A phenylalanine on one of the target's helices is the landmark of this site, with side chains from several parts of the starting binder gathered around it. The target is a glycosyltransferase family 4 protein from Desulfovibrio, possibly just one domain of it, and the binder is a 66-residue minibinder. Every structure and every effect on binding described here comes from computation, not from experiment.

Target sequence: MNFLHIFAHSLGKSPRPTRFYSLLRSLGAVTLCSAPPAAGIEEPEEFLNISEARSPLRKMVRAAGLLCRRYERDLWTARRRAAFEQLKGRDFSAIICQDCLLVPLALAVREARASRDKPCPVILDAREFYPREFEQSFLWNLTLSGINDYVCRKYFPRLDHIFTVSPGLAQGYHEEYGLDCELLPSCPYYQDIAPAPAHDGPVRCIHHGAASSGRRLEVMLEAFRLLEGIATLDVMLVPNEPDYYDKLRQLAGAAGNIRFLDPVPMDEIVAGISGHDVGIFLLPDNTFNHRHTLPNKFFEYVQARLALAITPLPDMSAMLRQYDLGVVAKDFTPQAFAAAIRSLTPESIARFKSNAHSAAQSLCWERNEEHLRETLFSLMRP

Starting binder: DDTKFYLYLIKDGDNYYLAFILKTDDGIVVLIVPIHDFNEEQFEDAVKEISSKNPDEELKLFDKFF

A model of the two together, with the target as the first chain:
Amino acid sequence: MNFLHIFAHSLGKSPRPTRFYSLLRSLGAVTLCSAPPAAGIEEPEEFLNISEARSPLRKMVRAAGLLCRRYERDLWTARRRAAFEQLKGRDFSAIICQDCLLVPLALAVREARASRDKPCPVILDAREFYPREFEQSFLWNLTLSGINDYVCRKYFPRLDHIFTVSPGLAQGYHEEYGLDCELLPSCPYYQDIAPAPAHDGPVRCIHHGAASSGRRLEVMLEAFRLLEGIATLDVMLVPNEPDYYDKLRQLAGAAGNIRFLDPVPMDEIVAGISGHDVGIFLLPDNTFNHRHTLPNKFFEYVQARLALAITPLPDMSAMLRQYDLGVVAKDFTPQAFAAAIRSLTPESIARFKSNAHSAAQSLCWERNEEHLRETLFSLMRP
Amino acid sequence: DDTKFYLYLIKDGDNYYLAFILKTDDGIVVLIVPIHDFNEEQFEDAVKEISSKNPDEELKLFDKFF
């Protein structure tokens, strides 16, 4: 078997596309179309670089073209055209696409294949609701929202299968475009660990992730200022937006119960946080994708055998309730989150950790990999 | 480096435009593009958002998206 794997970014820097790649490599040969992979990624049988590097002037021209709705021109960059010329006439067992704007390339390769005797399923892993991904930005809404909506309407109906990460995203694709998505949550690999005992004294909380201003992480810091003597907060952030990261450190600087930890490699996150009591995520309901998030960190907290404390977003809340994994703040205020943390006892934390321990075998990539493998083989059958 | 990026909205009657201004060491490039299917409410919201940012913040957002 041979696969075409299409991804806009670098493998090794995004957990879910890397897990898809690892499965495909285990099944056969992979031709990878992406930005250059990070160090440590198993080498593909063939690599085609489709990453774009634009001068500021070329970025302006692109933005203007998108304002003028020149979507097909934007979808067919020089590198994507070159990749298509190398791929046309070739036969793949399946084509796996991990980005909306690369779906037209994936479909074009299928249409240009040499043999029609076997199925060549084209599968999208839709990690976002793409037409609203950055809907908080005026500029993005005038430019990139439109091309994403265009691709969803014109090209997504030609896909053989769509995975997505949460029920809310699946509902969004169904309601707006009539598309059916299969749920495949962003679970990490199973970790064979036992829950750490709940700490005597202040509740030890951890947040890990990226420093992204759209997540409004300063609300988390405000909540923990209300919890001095009651809870501590460790903050483990990759500084994707360095100025925002520096702002957060400055904002937290006087609080005695908040500390920043150096980030760890992706495969060390679960072990690195497993000594805490509670994994937290205060995310505002300010975009569709934030409202309907079911993120890697939620499941990483489960694999770390932590109790969870979250804001009242529907998809995370439903999963938390299903497995009885922790507490949900009444609203998005720092005061409501602080109250949720105050409601925890050593007994309830121990219960939530035990429930996370029980859920960990169900909420892991190995279970999702079995499901993904079954779907993939079903689609490849004549 | 010393690259600066500016974004302006222009209203001319019922017509709306977006002006991109790129200032580099070598000079200034201006690109003015019409916006279709745009109304007064959207204009007022966009002016408020754009006015809240300095040129360095606008450049970072521009670089992020394009």
């Amino acid at each position: 078997m041979n696969f075409l794997h299409i991804f806009a970014h670098s493998l090794g820097k995004s957990p879910r596309p890397t897990r898809f790649y690892s499965l495909l490599r285990s099944l056969g040969a992979v031709t990878l179309c992406s930005a250059p992979p990070a160090a440590g990624i198993e080498e593909p049988e063939e690599f085609l670089n489709i990453s774009e590097a634009r001068s500021p002037l070329r970025k302006m021209v692109r933005a203007a073209g998108l304002l003028c709705r020149r979507y097909e021109r934007d979808l067919w960059t020089a590198r994507r055209r070159a990749a298509f010329e190398q791929l046309k006439g070739r036969d793949f067992s399946a084509i796996i696409c991990q980005d909306c704007l690369l779906v037209p390339l994936a479909l074009a390769v299928r249409e240009a294949r040499a043999s029609r005797d076997k199925p060549c399923p084209v599968i999208l892993d839709a990690r976002e609701f793409y037409p609203r991904e950055f809907e908080q930005s005026f500029l993005w809404n005038l430019t990139l929202s439109g091309i994403n909506d265009y691709v969803c309407r014109k090209y997504f109906p030609r896909l053989d299968h769509i995975f997505t990460v949460s029920p809310g995203l699946a509902q969004g694709y169904h309601e707006e475009y009539g598309l059916d998505c299969e749920l495949l949550p962003s679970c990490p690999y199973y970790q064979d660990i036992a829950p750490a005992p709940a700490h005597d004294g202040p509740v030890r909380c951890i947040h890990h992730g990226a420093a992204s201003s759209g997540r409004r992480l300063e609300v988390m810091l405000e909540a923990f200022r209300l919890l001095e003597g009651i809870a501590t907060l460790d903050v483990m952030l990759v500084p994707n937006e360095p100025d925002y990261y520096d702002k957060l450190r400055q904002l937290a600087g006087a609080a005695g119960n908040i500390r920043f930890l150096d980030p760890v490699p992706m495969d060390e996150i679960v072990a690195g946080i497993s000594g805490h009591d509670v994994g937290i995520f205060l995310l505002p309901d300010n975009t569709f994708n934030h409202r309907h998030t079911l993120p890697n960190k939620f499941f990483e907290y489960v694999q770390a055998r932590l109790a969870l404390a979250i804001t009242p977003l529907p998809d995370m809340s439903a999963m938390l309730r299903q497995y009885d994994l922790g507490v949900v703040a009444k609203d998005f205020t720092p005061q409501a989150f602080a109250a949720a943390i105050r409601s925890l006892t050593p007994e309830s934390i121990a219960r939530f950790k035990s429930n996370a321990h029980s859920a960990a075998q169900s909420l892991c990539w190995e279970r999702n990999e079995e499901h993904l493998r079954e779907t993939l083989f079903s689609l490849m059958r004549p | 480096d010393d690259t600066k990026f500016y974004l302006y909205l222009i209203k001319d009657g019922d017509n709306y435009y977006l002006a991109f201004i790129l200032k580099t060491d070598d000079g200034i490039v201006v690109l003015i593009v019409p916006i279709h299917d745009f109304n007064e409410e959207q204009f007022e919201d966009a002016v408020k958002e754009i006015s809240s940012k300095n040129p360095d913040e606008e450049l970072k957002l521009f670089d992020k998206f394009f």

That landmark is the target's Phe138, which shares a mostly hydrophobic stretch with Leu139 and Leu142. The site also takes in a helical stretch of the target from Pro56 to Leu67. Each mutant is made from the current lead, the best design so far, and compared with it.

## Glu49 to Asp

What happens when Glu49, in the binder's first helix, is shortened to Asp? Binding is predicted to stay about the same, so the current lead is unchanged.

Glu49 lies against the target's Ser137 and Phe138 and hydrogen-bonds to the Phe138 backbone. Asp gives up Ser137 but keeps both the hydrogen bond and the contact with Phe138. Either acidic side chain seems long enough for this role.

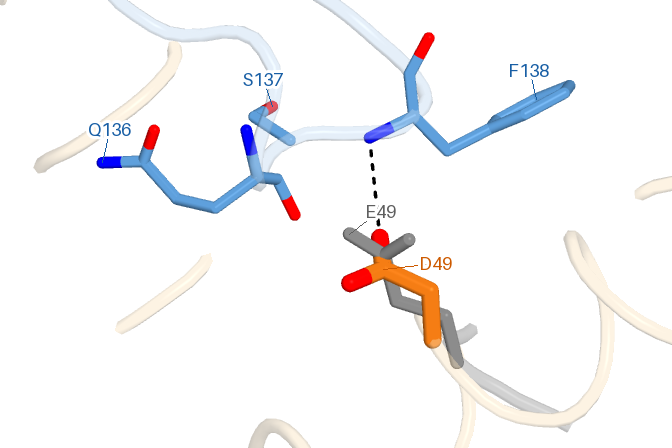
Binder Glu49 to Asp beside target Gln136, Ser137 and Phe138, with the old side chain in gray, the new one in orange and the target's residues in blue. These views use one predicted model apiece and draw its polar contacts as dashes; only those that persist from model to model count as bonds in the text.

## Phe66 to Leu

How does the binder respond to changing its last residue, Phe66, to Leu? The edit is predicted to diminish binding sharply and is dropped.

Phe66 nestles among the target's Lys59, Ala63, Leu66, Leu139, Thr143 and Leu144, bridging both stretches of the site. Leucine keeps the backbone hydrogen bond to target Arg54 and picks up Arg62, but no longer reaches target Leu66, Leu139 or Thr143. Elsewhere, binder Leu18 gains target Leu142, while binder Phe38 loses target Phe138. The likely explanation is that leucine, though hydrophobic, is too small to fill the space the ring occupies.

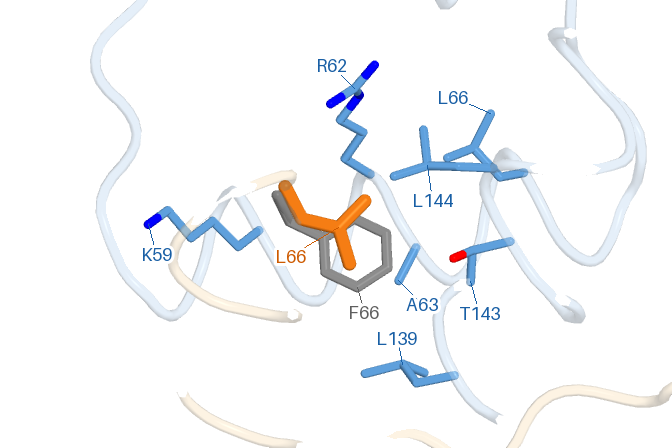
Binder Phe66 to Leu among target Lys59, Arg62, Ala63, Leu66, Leu139, Thr143 and Leu144.

## Lys64 to Leu

Does it matter if Lys64, in the binder's second helix, becomes Leu? The predicted effect on binding is negligible, and lysine stays.

Lys64 rests on the target's Phe134, whereas leucine only grazes it. A lysine's long carbon chain can itself cover an aromatic ring, so a more hydrophobic residue need not pack better. This contact appears to contribute little.

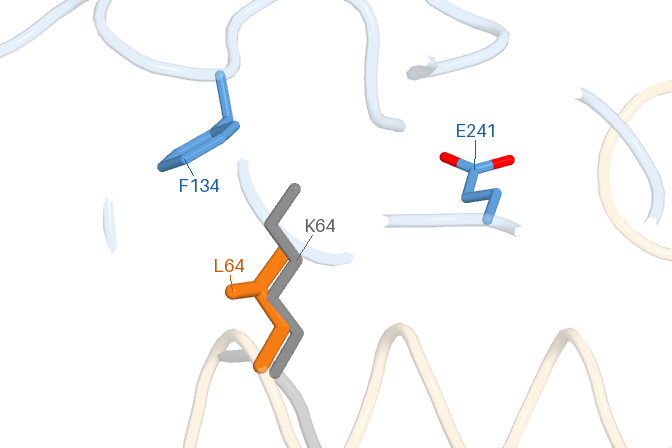
Binder Lys64 to Leu near target Phe134 and Glu241.

## Phe20 to Met

What follows from changing Phe20, on the binder's second strand, to Met? This edit is predicted to boost binding, and the mutant becomes the current lead.

The ring touches the target's Met60, Ala63 and Leu67, while methionine settles against Ala63 and Ala64. Alanines leave a shallow surface on a helix, and a slender, flexible side chain may follow it more comfortably than a rigid ring. Any advantage seems to lie in fit, since the new residue does not reach more of the target.

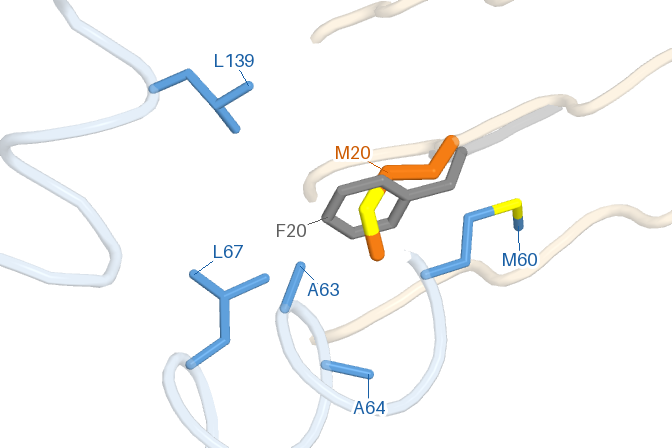
Binder Phe20 to Met with target Met60, Ala63, Ala64, Leu67 and Leu139.

## Leu31 to Ile

What is the effect of changing Leu31, on the binder's third strand, to Ile? Predicted binding is essentially unaltered, and the edit is not carried forward.

Both residues lean on the target's Met60. They are the same size and differ in where they branch, a difference that the flexible methionine can probably absorb.

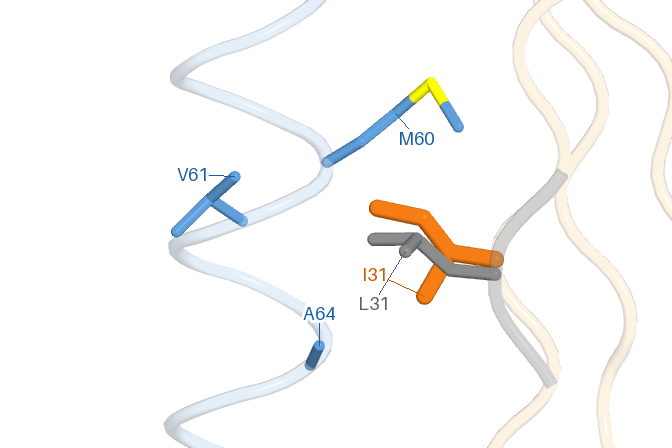
Binder Leu31 to Ile near target Met60, Val61 and Ala64.

## Leu22 to Phe

How does the design fare when Leu22, on the second strand, is enlarged to Phe? The mutant is predicted to diminish binding, so leucine remains.

Leu22 fits against the target's Pro56, Leu57 and Met60. Phenylalanine holds on to Pro56 and Met60 but loses Leu57, and binder Met20 comes into contact with target Met60. A flat, bulky ring may suit this uneven surface less well than a compact, branched side chain.

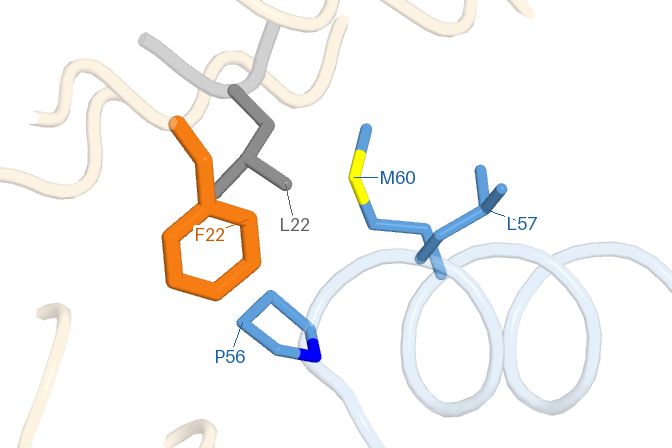
Binder Leu22 to Phe against target Pro56, Leu57 and Met60.

## Leu9 to Ile

What does changing Leu9, on the binder's first strand, to Ile do? No appreciable change in binding is predicted, and the current lead stands.

Isoleucine meets the target's Phe138 just as leucine does. The ring apparently accepts either shape of aliphatic partner from this direction.

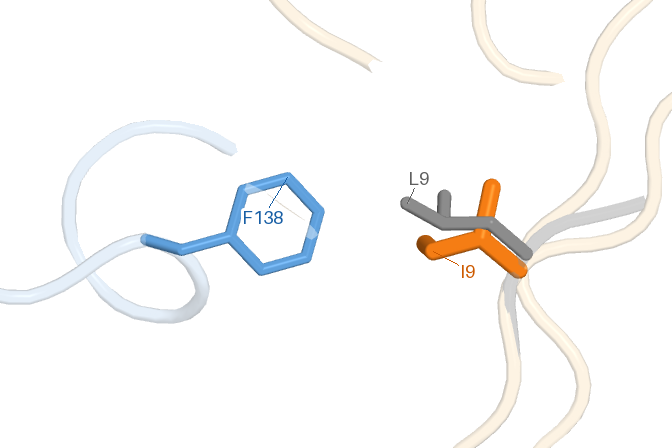
Binder Leu9 to Ile next to target Phe138.

## Leu7 to Ile

And what of the same edit nearby, Leu7 to Ile? Binding is again predicted to hold level, so Leu7 is kept.

Leucine touches the target's Leu139, but isoleucine has no consistent partner on the target. Meanwhile, binder Phe62 gains a contact with target Pro56. Either the lost contact is a minor one or the new one makes up for it; this mutant cannot tell the two apart.

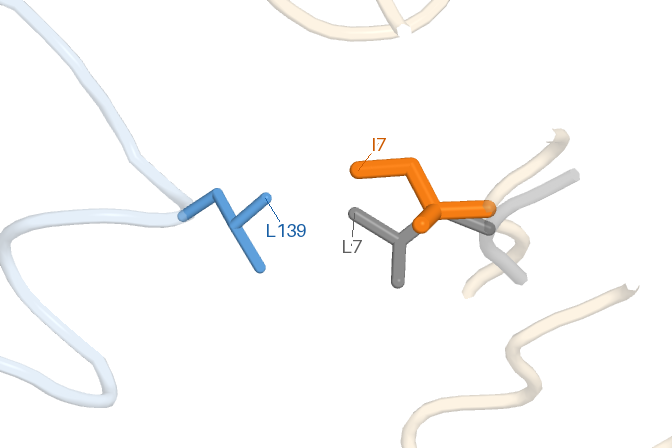
Binder Leu7 to Ile near target Leu139.

## Phe62 to Asp

What happens if Phe62, in the second helix, is replaced by Asp? The edit is predicted to diminish binding severely and is discarded.

Phe62 lies across the target's Lys59 and Met60. Aspartate might in principle pair with the lysine, but the mutant cannot be placed on the target with confidence, so its contacts are unknown. A plausible reading is that a small, charged group cannot replace the ring's broad cover over the methionine and the lysine's carbon chain.

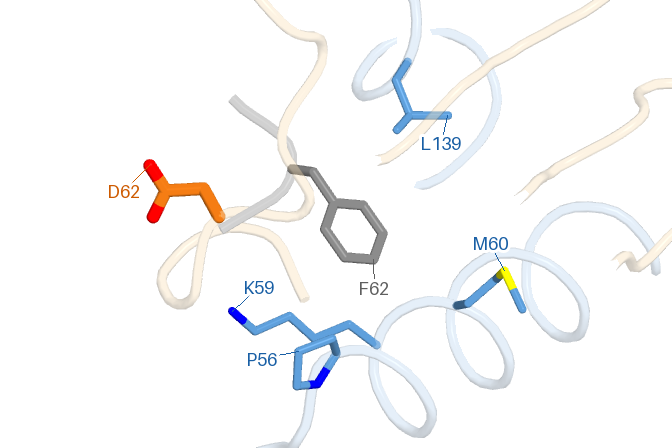
Binder Phe62 to Asp with target Pro56, Lys59, Met60 and Leu139.

## Val29 to Asn

How is binding affected when Val29, on the third strand, becomes Asn? It is predicted to be much as before, and valine stays.

Asparagine touches the target's Leu57 as valine does, and binder Leu31 picks up target Val61. Tolerance of a polar amide beside a leucine suggests that this position is at the rim of the interface, partly open to water.

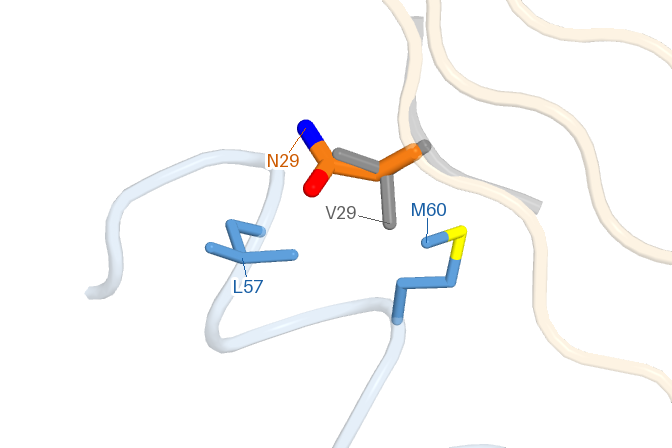
Binder Val29 to Asn beside target Leu57 and Met60.

## Phe62 to Thr

What is the result of changing Phe62 to Thr? This mutant is predicted to diminish binding greatly, and the current lead keeps its phenylalanine.

Threonine still reaches the target's Lys59 but not Met60. Binder Met20 also loses target Ala63, while binder Phe66 gains target Arg62. Because threonine is neutral, charge alone is unlikely to account for the aspartate result. What both edits share is the loss of the large ring.

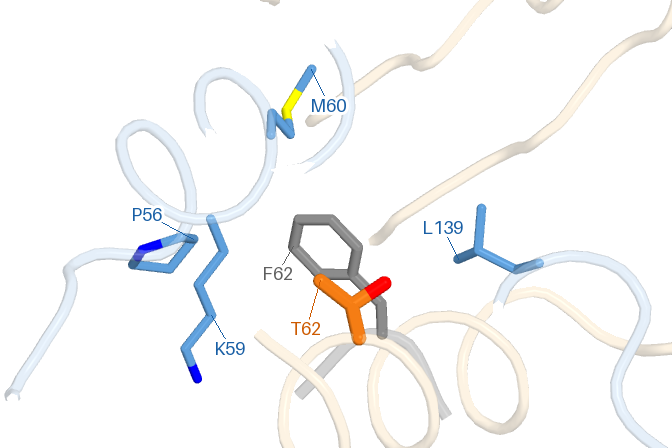
Binder Phe62 to Thr with target Pro56, Lys59, Met60 and Leu139.

## Phe38 to Leu

What comes of changing Phe38, in a binder loop, to Leu? The edit is predicted to leave binding about where it is and is not adopted.

Both side chains press on the target's Phe138. Two aromatic rings can interact favorably, but here ordinary hydrophobic contact appears sufficient. The same edit has a very different predicted cost at binder position 66, which suggests that a ring's value depends on its surroundings.

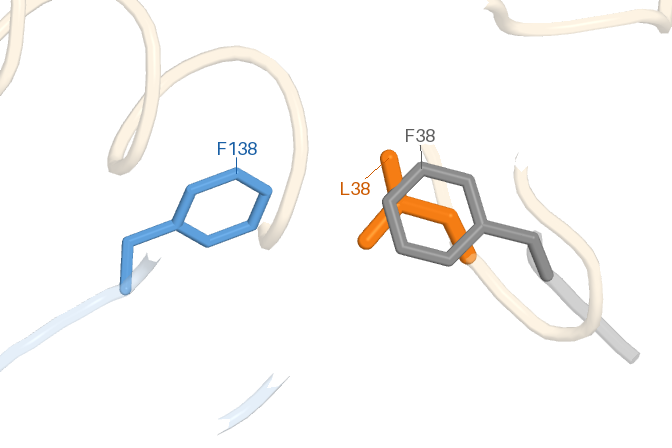
Binder Phe38 to Leu against target Phe138.

## Leu18 to Ala

What happens when Leu18, on the second strand, is trimmed to Ala? The edit is predicted to boost binding, and this mutant, which retains Met20, becomes the current lead.

Leu18 rests on the target's Leu67, whereas alanine merely brushes Phe138 and Leu142. Other contacts shift as well. The binder's Thr3, Phe5 and Met20 gain the target's Pro56, Leu139 and Met60, respectively. The binder's Met20, Leu22 and Val33 lose the target's Ala63, Leu57 and Ala64, in that order.

Alanine's own contacts do not explain the gain. Removing bulk may let the sheet settle differently and bring the binder's first strand into closer play.

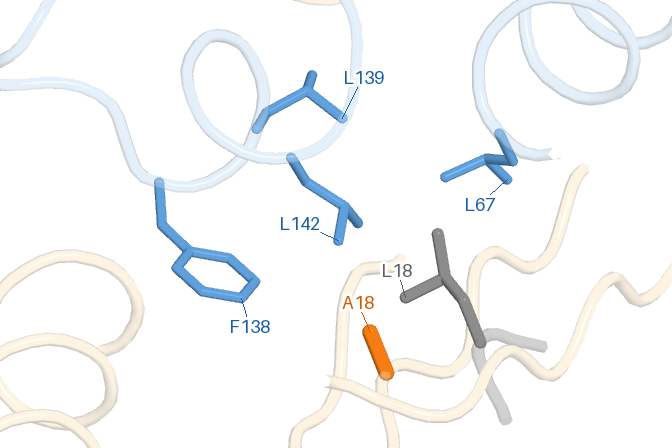
Binder Leu18 to Ala among target Leu67, Phe138, Leu139 and Leu142.

## Phe62 to Met

How does the design respond to changing Phe62 to Met? Methionine is predicted to diminish binding markedly, so the edit is set aside.

It keeps the target's Lys59 and Met60 and even adds Leu139. However, the binder's Phe5, Leu7 and Met20 all lose target Leu139. Binder Met20 returns to target Ala63 and Ala64, and binder Leu22 to target Leu57.

Touching the same partners is evidently not enough. Charged, polar and flexible hydrophobic replacements all fare badly here, which points to the size and rigid shape of the ring, perhaps also as a brace for neighboring binder side chains.

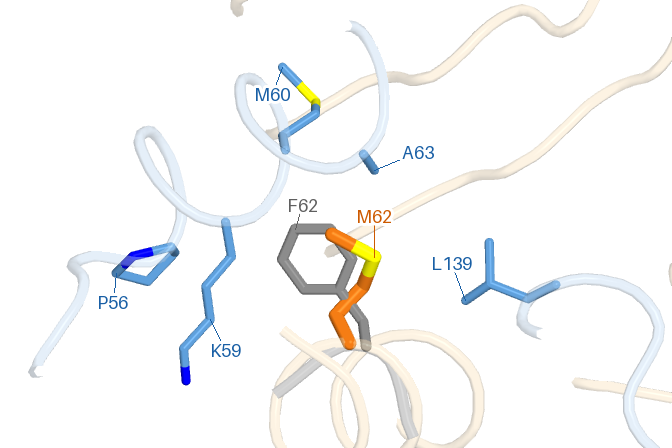
Binder Phe62 to Met with target Pro56, Lys59, Met60, Ala63 and Leu139.

## What the target asks of a binder

The best design overall carries two edits, Phe20 to Met and Leu18 to Ala. Together they are predicted to boost binding greatly over the start, and the interface is modelled with confidence.

Final binder: DDTKFYLYLIKDGDNYYAAMILKTDDGIVVLIVPIHDFNEEQFEDAVKEISSKNPDEELKLFDKFF

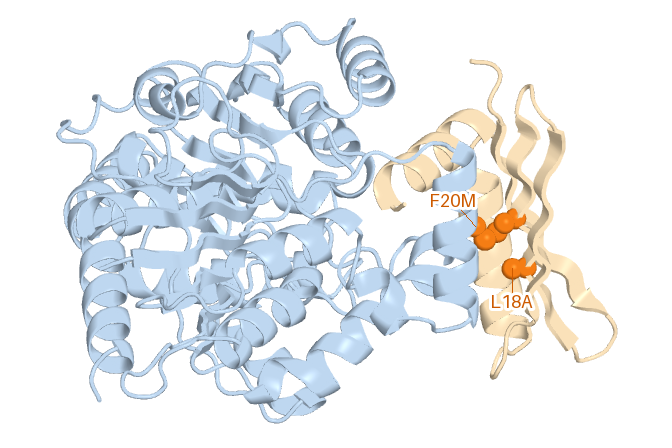
The whole final complex, with the target in pale blue, the binder in pale orange and the side chains that differ from the start as orange spheres.

The predictions favor phenylalanine at binder positions 62 and 66, the first covering target Lys59 and Met60 and the second bridging the two stretches of the site. Nearby, binder Phe65 contacts target Phe134, Trp140 and Leu144, and the binder's Lys60 and Asp63 form salt bridges with the target's Asp243 and Lys59. These three binder residues are never varied, so their importance is untested.

On the binder's second strand, the predictions favor modest bulk: alanine at 18, leucine at 22 and methionine at 20, which ends up against target Met60 and Leu139. Around target Phe138 there is more freedom, with Leu or Ile tolerated at binder position 9, Phe or Leu at 38 and Glu or Asp at 49. Binder positions 7, 29, 31 and 64 also accept the replacements tried.

What the predictions disfavor is giving up the ring at binder position 62 or 66, even for a hydrophobic Met or Leu, and placing a phenylalanine at 20 or 22.